# A nanobody against the ribonuclease P protein component

The target is the ribonuclease P protein component of Neisseria meningitidis serogroup A / serotype 4A.

Target sequence: MDYRFGRQYRLLKTDDFSSVFAFRNRRSRDLLQVSRSNGNGLDHPRIGLVVGKKTAKRANERNYMKRVIRDWFRLNKNRLPPQDFVVRVRRKFDRATAKQARAELAQLMFGNPATGCRKQA

Starting nanobody, numbered sequentially like the target: DVQLQESGGGLVQAGGSLRLSCAASGSVSSFNAMGWWRQAPGKEREFVARINKGGNTILADSVKGRFTISIDSAENTLALQMNRLKPEDTAVYYCFASDSRLYWGQGTQVTVSS

Predicted starting complex, target first:
Amino acid sequence: MDYRFGRQYRLLKTDDFSSVFAFRNRRSRDLLQVSRSNGNGLDHPRIGLVVGKKTAKRANERNYMKRVIRDWFRLNKNRLPPQDFVVRVRRKFDRATAKQARAELAQLMFGNPATGCRKQA
Amino acid sequence: DVQLQESGGGLVQAGGSLRLSCAASGSVSSFNAMGWWRQAPGKEREFVARINKGGNTILADSVKGRFTISIDSAENTLALQMNRLKPEDTAVYYCFASDSRLYWGQGTQVTVSS
Repeated sequence: MDYRFGRQYRLLKTDDFSSVFAFRNRRSRDLLQVSRSNGNGLDHPRIGLVVGKKTAKRANERNYMKRVIRDWFRLNKNRLPPQDFVVRVRRKFDRATAKQARAELAQLMFGNPATGCRKQA
Repeated sequence: DVQLQESGGGLVQAGGSLRLSCAASGSVSSFNAMGWWRQAPGKEREFVARINKGGNTILADSVKGRFTISIDSAENTLALQMNRLKPEDTAVYYCFASDSRLYWGQGTQVTVSS
């Protein structure tokens, strides 16, 4: 699988983010929250990032967290289903806590596949 | 809505072969992608193989040269031919199909004994 991370793997439009949030499939841990679609009409996953100034006021801090998440995605995207993912940082993390952030990414991104439907008889 | 059902799993000795099939209630030609993931006990789910609507295939490095993914349009099934199986291939194998939605099968157990 190609480990490169080009534009085709990124959510770029506001409408793409809104579409993901509309599925209401959201899970959280201490540092991160992940929202995901049920499919995306593609043959590969895409990712969007949300890191607000309230989470980290310095741009270099926000850029660091974005880089950690993007690097994780680049290395793991071939193990993800073709869904759109939005990763929101809930609390600032840095070099000392990046291991926790990567562990949360794995838990939130690799969890049980979304079915899009409830299991009812 | 689309239902996917895997078959062909079972117990096989190392070095052996198995062929998994995935039957779809919708036309297999209508999906943008179909494929296989697997999950061994206590491990994260792992990509195995994917085929897109144009017929291009992608396999995980760990199975290249041993596994082949294909679509049988006449039978309306997705197949995974697994050759030279290793104990490390032991897992539940899940079929998926993707259009605007993502559909998953229930999984079929593959066990490779040494």

All structures and binding effects described here come from computer prediction, not from laboratory measurement.

## CDR2 and the neighbouring loops

Problem: The starting design is the template, the best design so far. Its R50, in CDR2, lies against target D43 and hydrogen-bonds to that residue's backbone, while its F96, in CDR3, rests on target P82. What do the replacements R50E and F96W do?

Solution: The candidate ranks worse, and no reliable pose emerges. Glutamate may be repelled by target D43, or tryptophan may be too large; the pair cannot be separated.

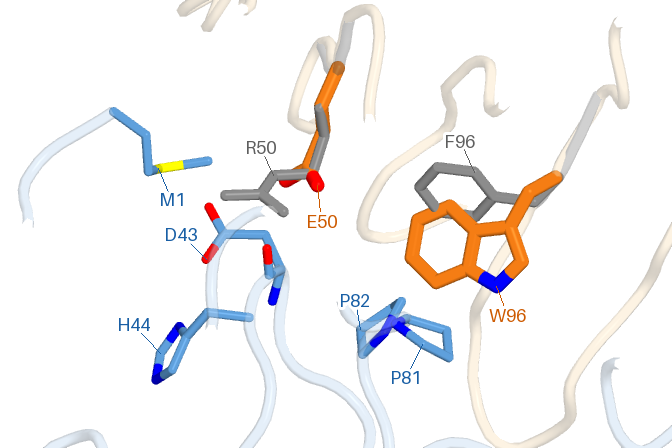
R50E and F96W overlaid on the template's pose near target D43, P81 and P82, with old side chains gray, new ones orange and target residues blue. Only one of the repeated predictions is pictured each time, with dashes for its possible hydrogen bonds; the text counts only contacts that most of the models share.

Problem: R50L and F96W alter the same contacts, together with S100Q and R101L in CDR3. Binder S100 skims the target's N38–G41 loop, and R101 brushes N38 and G39. How does this candidate compare?

Solution: It is predicted to bind worse, again without a dependable pose. Leucine cannot supply arginine's hydrogen bond, but F96W, shared with the previous candidate, could also be responsible.

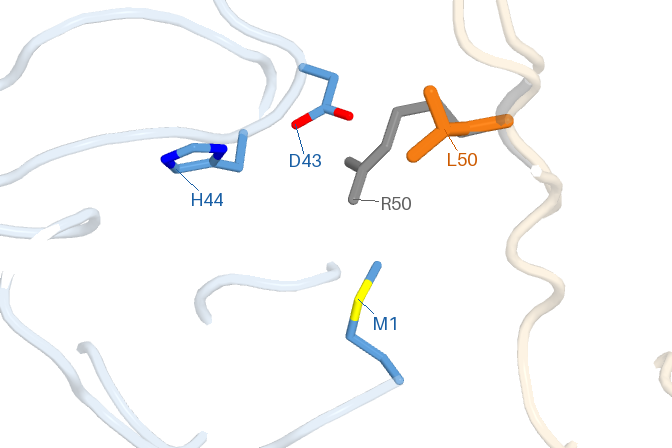
R50L overlaid on the template's pose near target M1, D43 and H44.

Problem: Binder N32, in CDR1, hydrogen-bonds to the backbone of target G41, and L59, in CDR2, grazes target M1. What follows from N32D with L59V?

Solution: The pair is expected to reduce affinity. The binder's placement becomes uncertain, perhaps because aspartate loses the amide's hydrogen-bond donor and brings negative charge near target D43. L59V may contribute too.

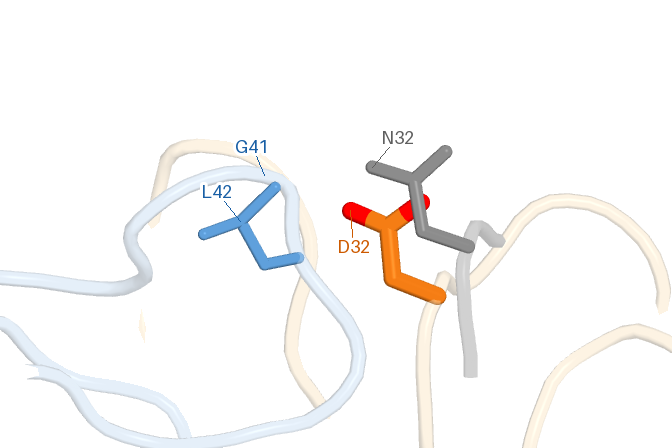
N32D beside target G41 and L42.

Problem: R50K alone changes the side chain that meets target D43 while keeping its positive charge. Does the ranking move?

Solution: It stays about level, and the template is unchanged. K50 only skims target D43 and N78. Binder N32 gains contact with target D43 and W37 with target F110, while binder F47 leaves target M1 and N78. These shifts may offset one another.

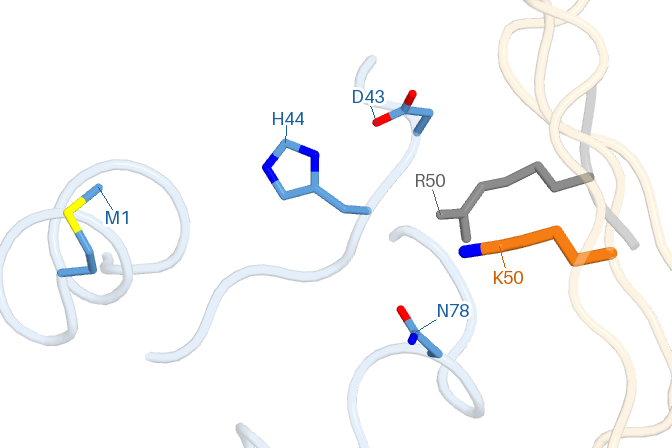
R50K among target M1, D43, H44 and N78.

## CDR3 and position 33

Problem: Binder S100 makes only glancing contact with target N38–G41. What does S100Q do by itself?

Solution: The candidate ranks better, so Q100 enters the template. Glutamine touches the same loop just as lightly, and binder F47 loses contact with target M1. The contacts do not explain the gain.

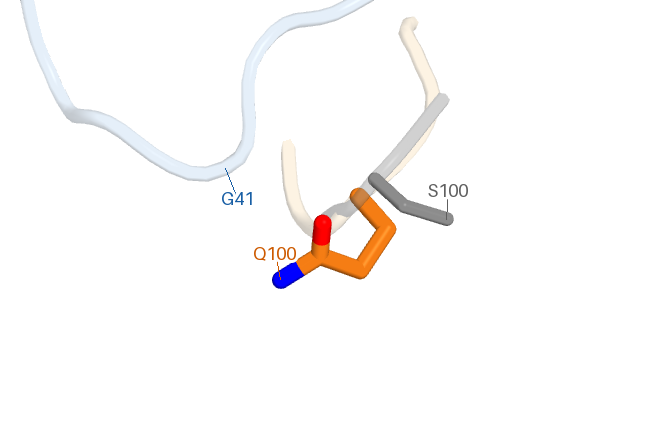
S100Q near target G41.

Problem: In this template, binder R50 hydrogen-bonds to the backbone of target L80, and L102, in CDR3, lies on target P82 and Q83. How do R50K and L102N fare?

Solution: Predicted binding is essentially unchanged, and neither is adopted. K50 bonds to the backbone of target D43 instead. N102 contacts target G39, hydrogen-bonds to the backbone of P82 and uses its own backbone to bond with N38. Binder F96 also reaches target P81. Extra contacts evidently do not guarantee a better rank.

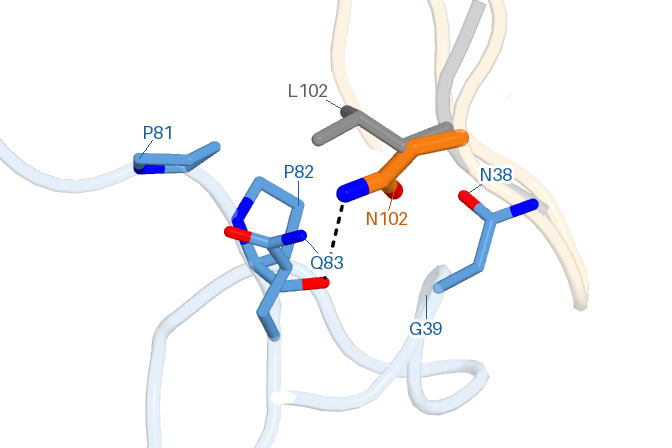
L102N among target N38, G39 and P81–Q83.

Problem: Binder A33, in CDR1, sits against target D43, and R101 brushes target N38 and G39. What is the effect of A33L with R101T?

Solution: The candidate ranks about the same, so the template stands. T101 remains peripheral. L33 adds contact with target P82 while binder F96 loses it, suggesting that leucine merely displaces its neighbour.

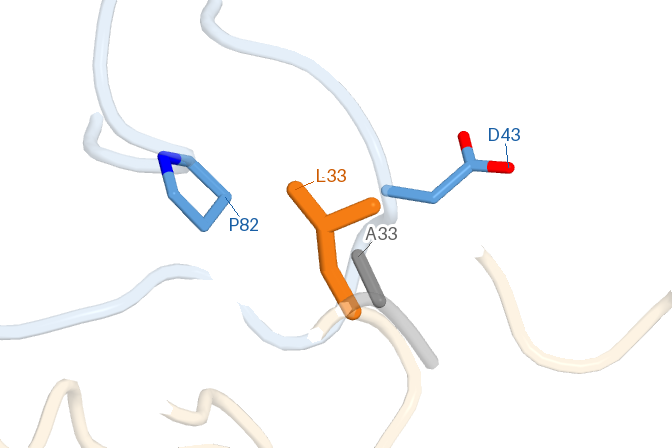
A33L beside target D43 and P82.

Problem: A33V changes the residue against target D43, and L102N the one on target P82 and Q83. What happens when they are combined?

Solution: They are expected to enhance affinity greatly, and both join the template. V33 stays on target D43, N102 again links target N38, G39 and P82, and binder F96 gains target P81. Valine may add bulk without crowding F96 while asparagine ties two target loops together, but this candidate cannot apportion the credit.

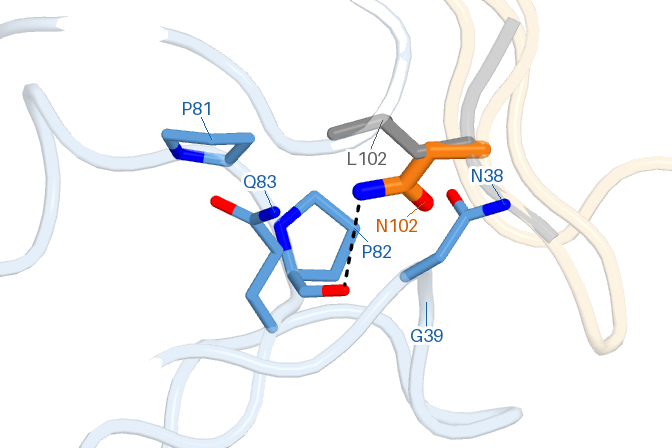
L102N with target N38, G39 and P81–Q83.

Problem: Binder F96 now covers target P81 and P82, while R101 still grazes target N38 and G39. What do F96Y and R101P do?

Solution: This candidate ranks far worse and has no trustworthy pose. Tyrosine's hydroxyl may fit poorly against the prolines, or the new proline may distort CDR3.

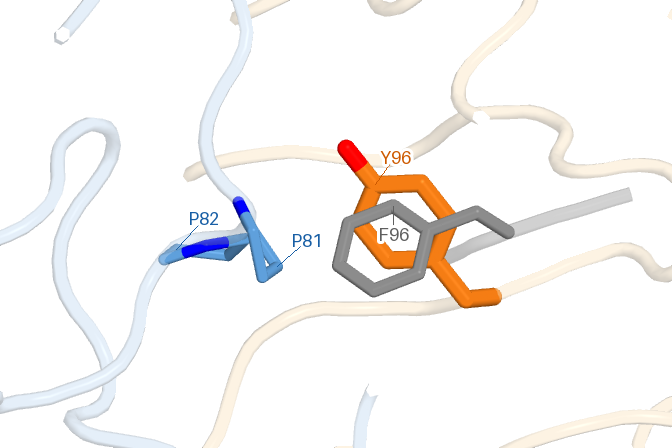
F96Y beside target P81 and P82.

## The loops facing target G41–D43

Problem: Binder N32 and D99 each hydrogen-bond to the backbone of target G41, R50 bonds to the backbones of target N78 and L80, and R101 skims target N38 and G39. How does the set N32M, R50K, D99N and R101T compare?

Solution: It is predicted to bind better, and the whole set is carried forward. M32 settles on target L42, and K50 lies against target N78, bonding to its backbone. N99 keeps the backbone link to target G41, and T101 stays marginal. Binder V33 gains target P82, while N102 trades its bond to target N38 for packing. The greasy methionine–leucine pairing plausibly helps, though no replacement is isolated.

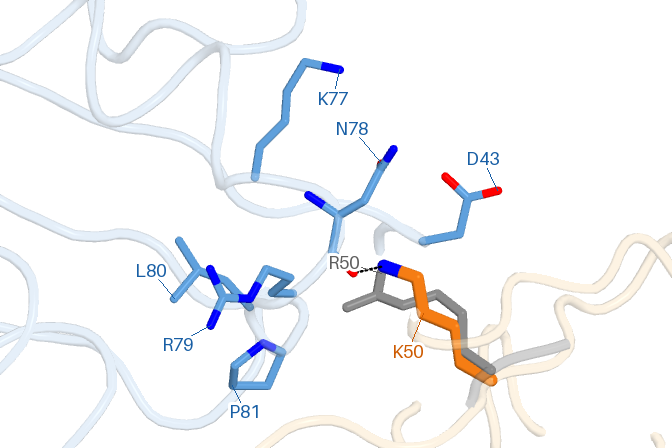
R50K near target D43 and K77–P81.

Problem: Binder M32 rests on target L42, while Y103, in CDR3, has no lasting target contact. What comes of M32F with Y103F?

Solution: The candidate ranks worse. F32 spreads across target G41, L42 and D43, and F103 still makes no stable contact. A rigid ring may suit this loop less than flexible methionine, or the lost tyrosine hydroxyl may matter within the binder.

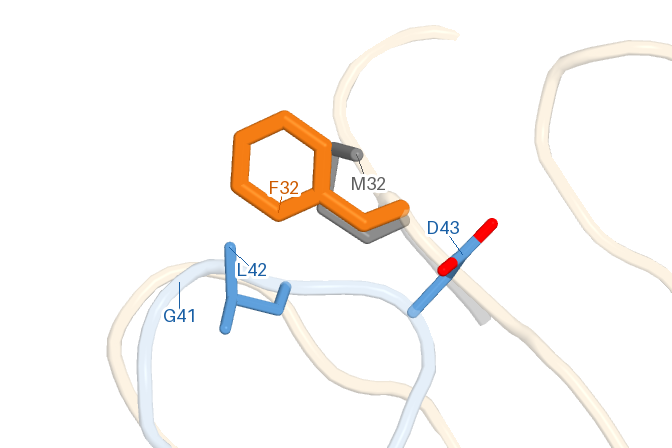
M32F beside target G41, L42 and D43.

Problem: Binder N52, in CDR2, hydrogen-bonds to target D43, and F96 covers target P81 and P82. N99 shares a backbone bond with target G41, and Q100 skims target N38–G41. What do N52L, F96M, N99I and Q100E do together?

Solution: They are expected to reduce affinity. L52 and I99 lose their hydrogen bonds, M96 holds only target P82, and E100 just brushes target N40 and G41. Binder T101 and N102 gain bonds to the backbone of target N38, apparently too little to cover the losses.

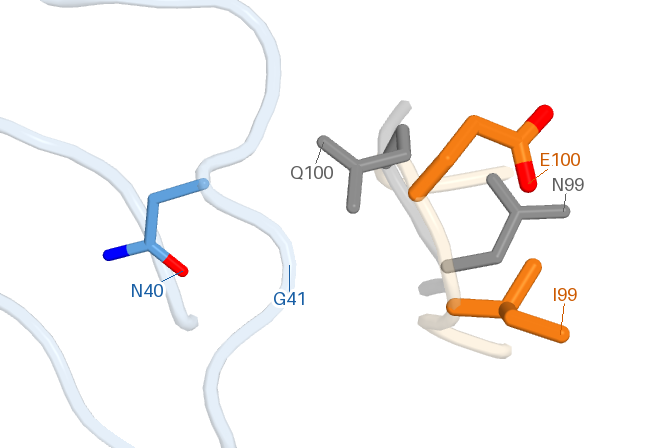
Q100E and N99I near target N40 and G41.

## Around target P81 and P82

Problem: F96R alone replaces the binder ring lying on target P81 and P82. How does it rank?

Solution: It ranks far worse, and the complex can no longer be modelled with confidence. A long, charged side chain probably suits the nonpolar proline rings poorly.

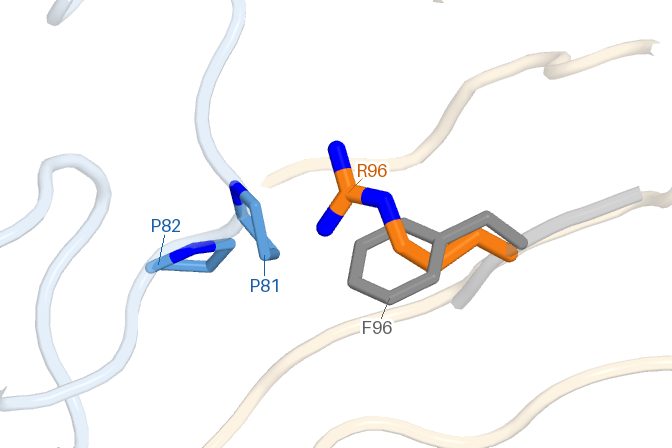
F96R beside target P81 and P82.

Problem: Binder V33 touches target D43 and P82. What does V33A, a return to the starting residue, do?

Solution: Binding is predicted to be worse. A33 keeps target D43 but loses P82. Binder N52 loses its bond to target D43, and K50 shifts its backbone partner from target N78 to D43. Valine's extra bulk therefore seems to steady the surrounding contacts.

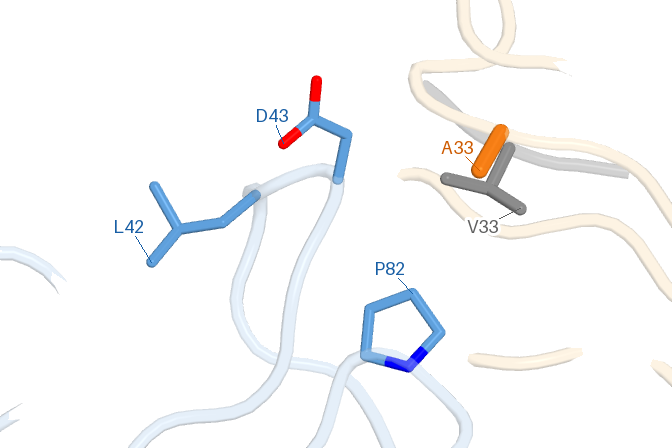
V33A near target L42, D43 and P82.

Problem: Binder I58, in CDR2, rests on target N78. N102 contacts target N38 and G39 and bonds to the backbone of P82. What is the result of I58F with N102W?

Solution: The pair is expected to reduce affinity sharply. F58 stays on target N78, but W102 moves to target Q83, G116 and C117, bonding to the G116 backbone. Binder F96 loses target P81. Abandoning the link between target loops is a likely cost, although I58F may share the blame.

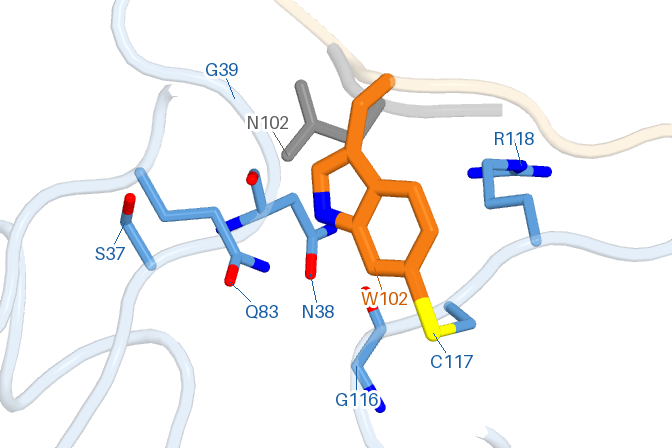
N102W among target N38, G39, Q83, G116 and C117.

Problem: Binder K50 bonds to target N78 and N99 to target G41, while T101 grazes target N38 and G39 and Y103 has no persistent contact. How do K50S, N99K, T101P and Y103N fare?

Solution: The candidate ranks far worse, with no convincing pose. Serine may be too short to replace lysine, and proline at 101 again accompanies a lost pose, but the cause remains unresolved.

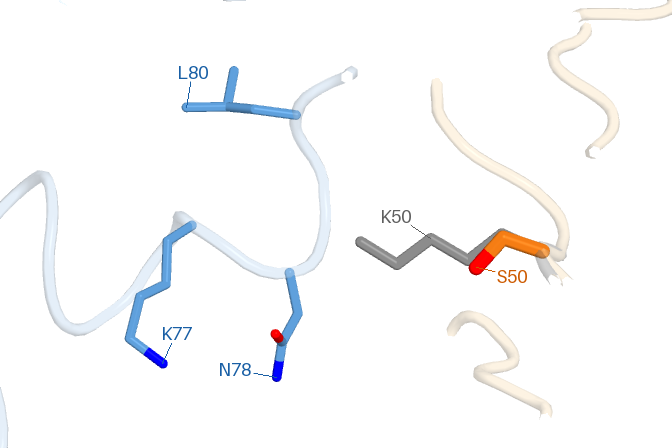
K50S overlaid on the template's pose near target K77, N78 and L80.

Problem: F96S puts a small polar residue where the binder's ring meets target P81 and P82. What happens?

Solution: The candidate is predicted to bind worse. S96 holds no lasting contact, K50 loses its bond to target N78, and N102 slips off target N38. Binder W37 gains target R79 and L80, and N102 packs against target P82, but these apparently cannot replace the ring.

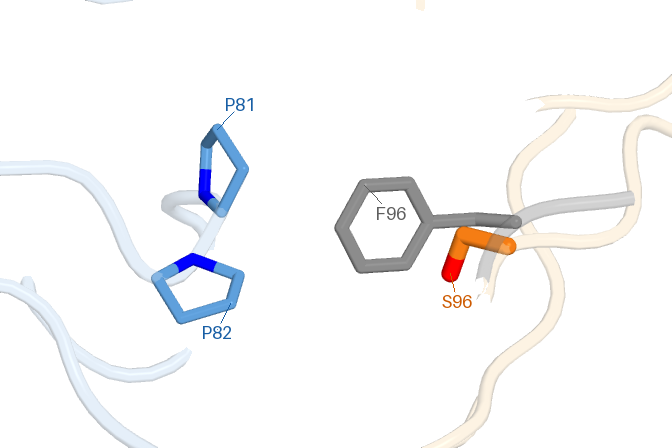
F96S beside target P81 and P82.

Problem: Binder N102 spans target N38, G39 and the backbone of P82. What does restoring leucine with N102L do?

Solution: It ranks worse. L102 returns to target P82 and Q83 without the hydrogen bond or the N38–G39 contacts, and binder F96 loses target P81. New contacts of binder R45 with target N112 and binder S98 with target P82 seem insufficient. This supports a real contribution from asparagine in this template.

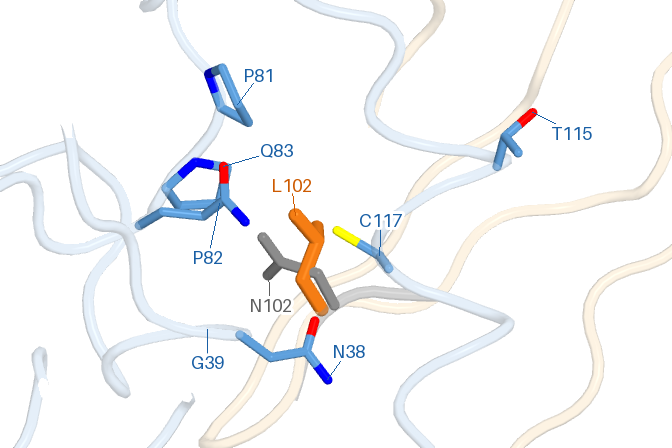
N102L among target N38, G39 and P81–Q83.

## What this target wants

The best design carries N32M, A33V, R50K, D99N, S100Q, R101T and L102N. It ranks far better than the start, and its interface is predicted with confidence.

Its sequence: DVQLQESGGGLVQAGGSLRLSCAASGSVSSFMVMGWWRQAPGKEREFVAKINKGGNTILADSVKGRFTISIDSAENTLALQMNRLKPEDTAVYYCFASNQTNYWGQGTQVTVSS

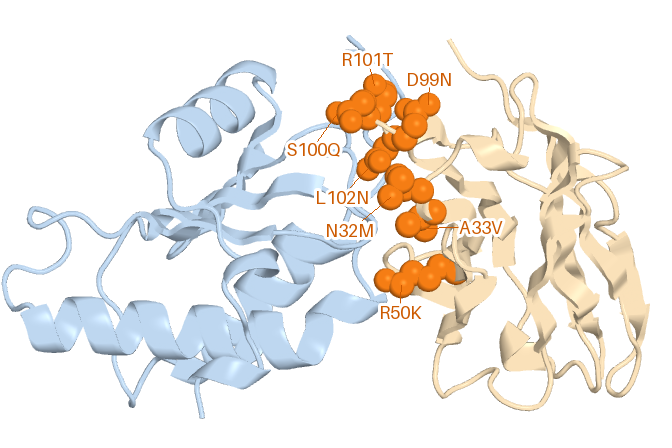
The whole final complex, with the target pale blue, the binder pale orange and side chains that differ from the start as orange spheres.

The predictions favor phenylalanine at binder position 96 against target P81 and P82, a compact valine at 33 between target D43 and P82, and asparagine at 102 linking target N38 and G39 to the P82 backbone. Each ranks better than its single-replacement alternatives. Glutamine at 100 also outranks serine, for reasons the contacts leave unclear.

With less direct support, they favor flexible, nonpolar methionine at 32 on target L42, a long basic residue at 50 near the target N78 backbone, and a hydrogen-bonding residue at 52 for target D43. Binder position 99 holds target G41 through its backbone, with either aspartate or asparagine. Binder I58 rests on target N78, and the framework completes the interface with W37 on target P81, F47 on R79, and R45 and W104 on P113.

The predictions most clearly disfavor arginine or serine at 96, alanine at 33 and leucine at 102. Larger rings at 96 or 102, aspartate or phenylalanine at 32, loss of the positive charge at 50 and proline at 101 also look best avoided, though each appears only alongside other replacements.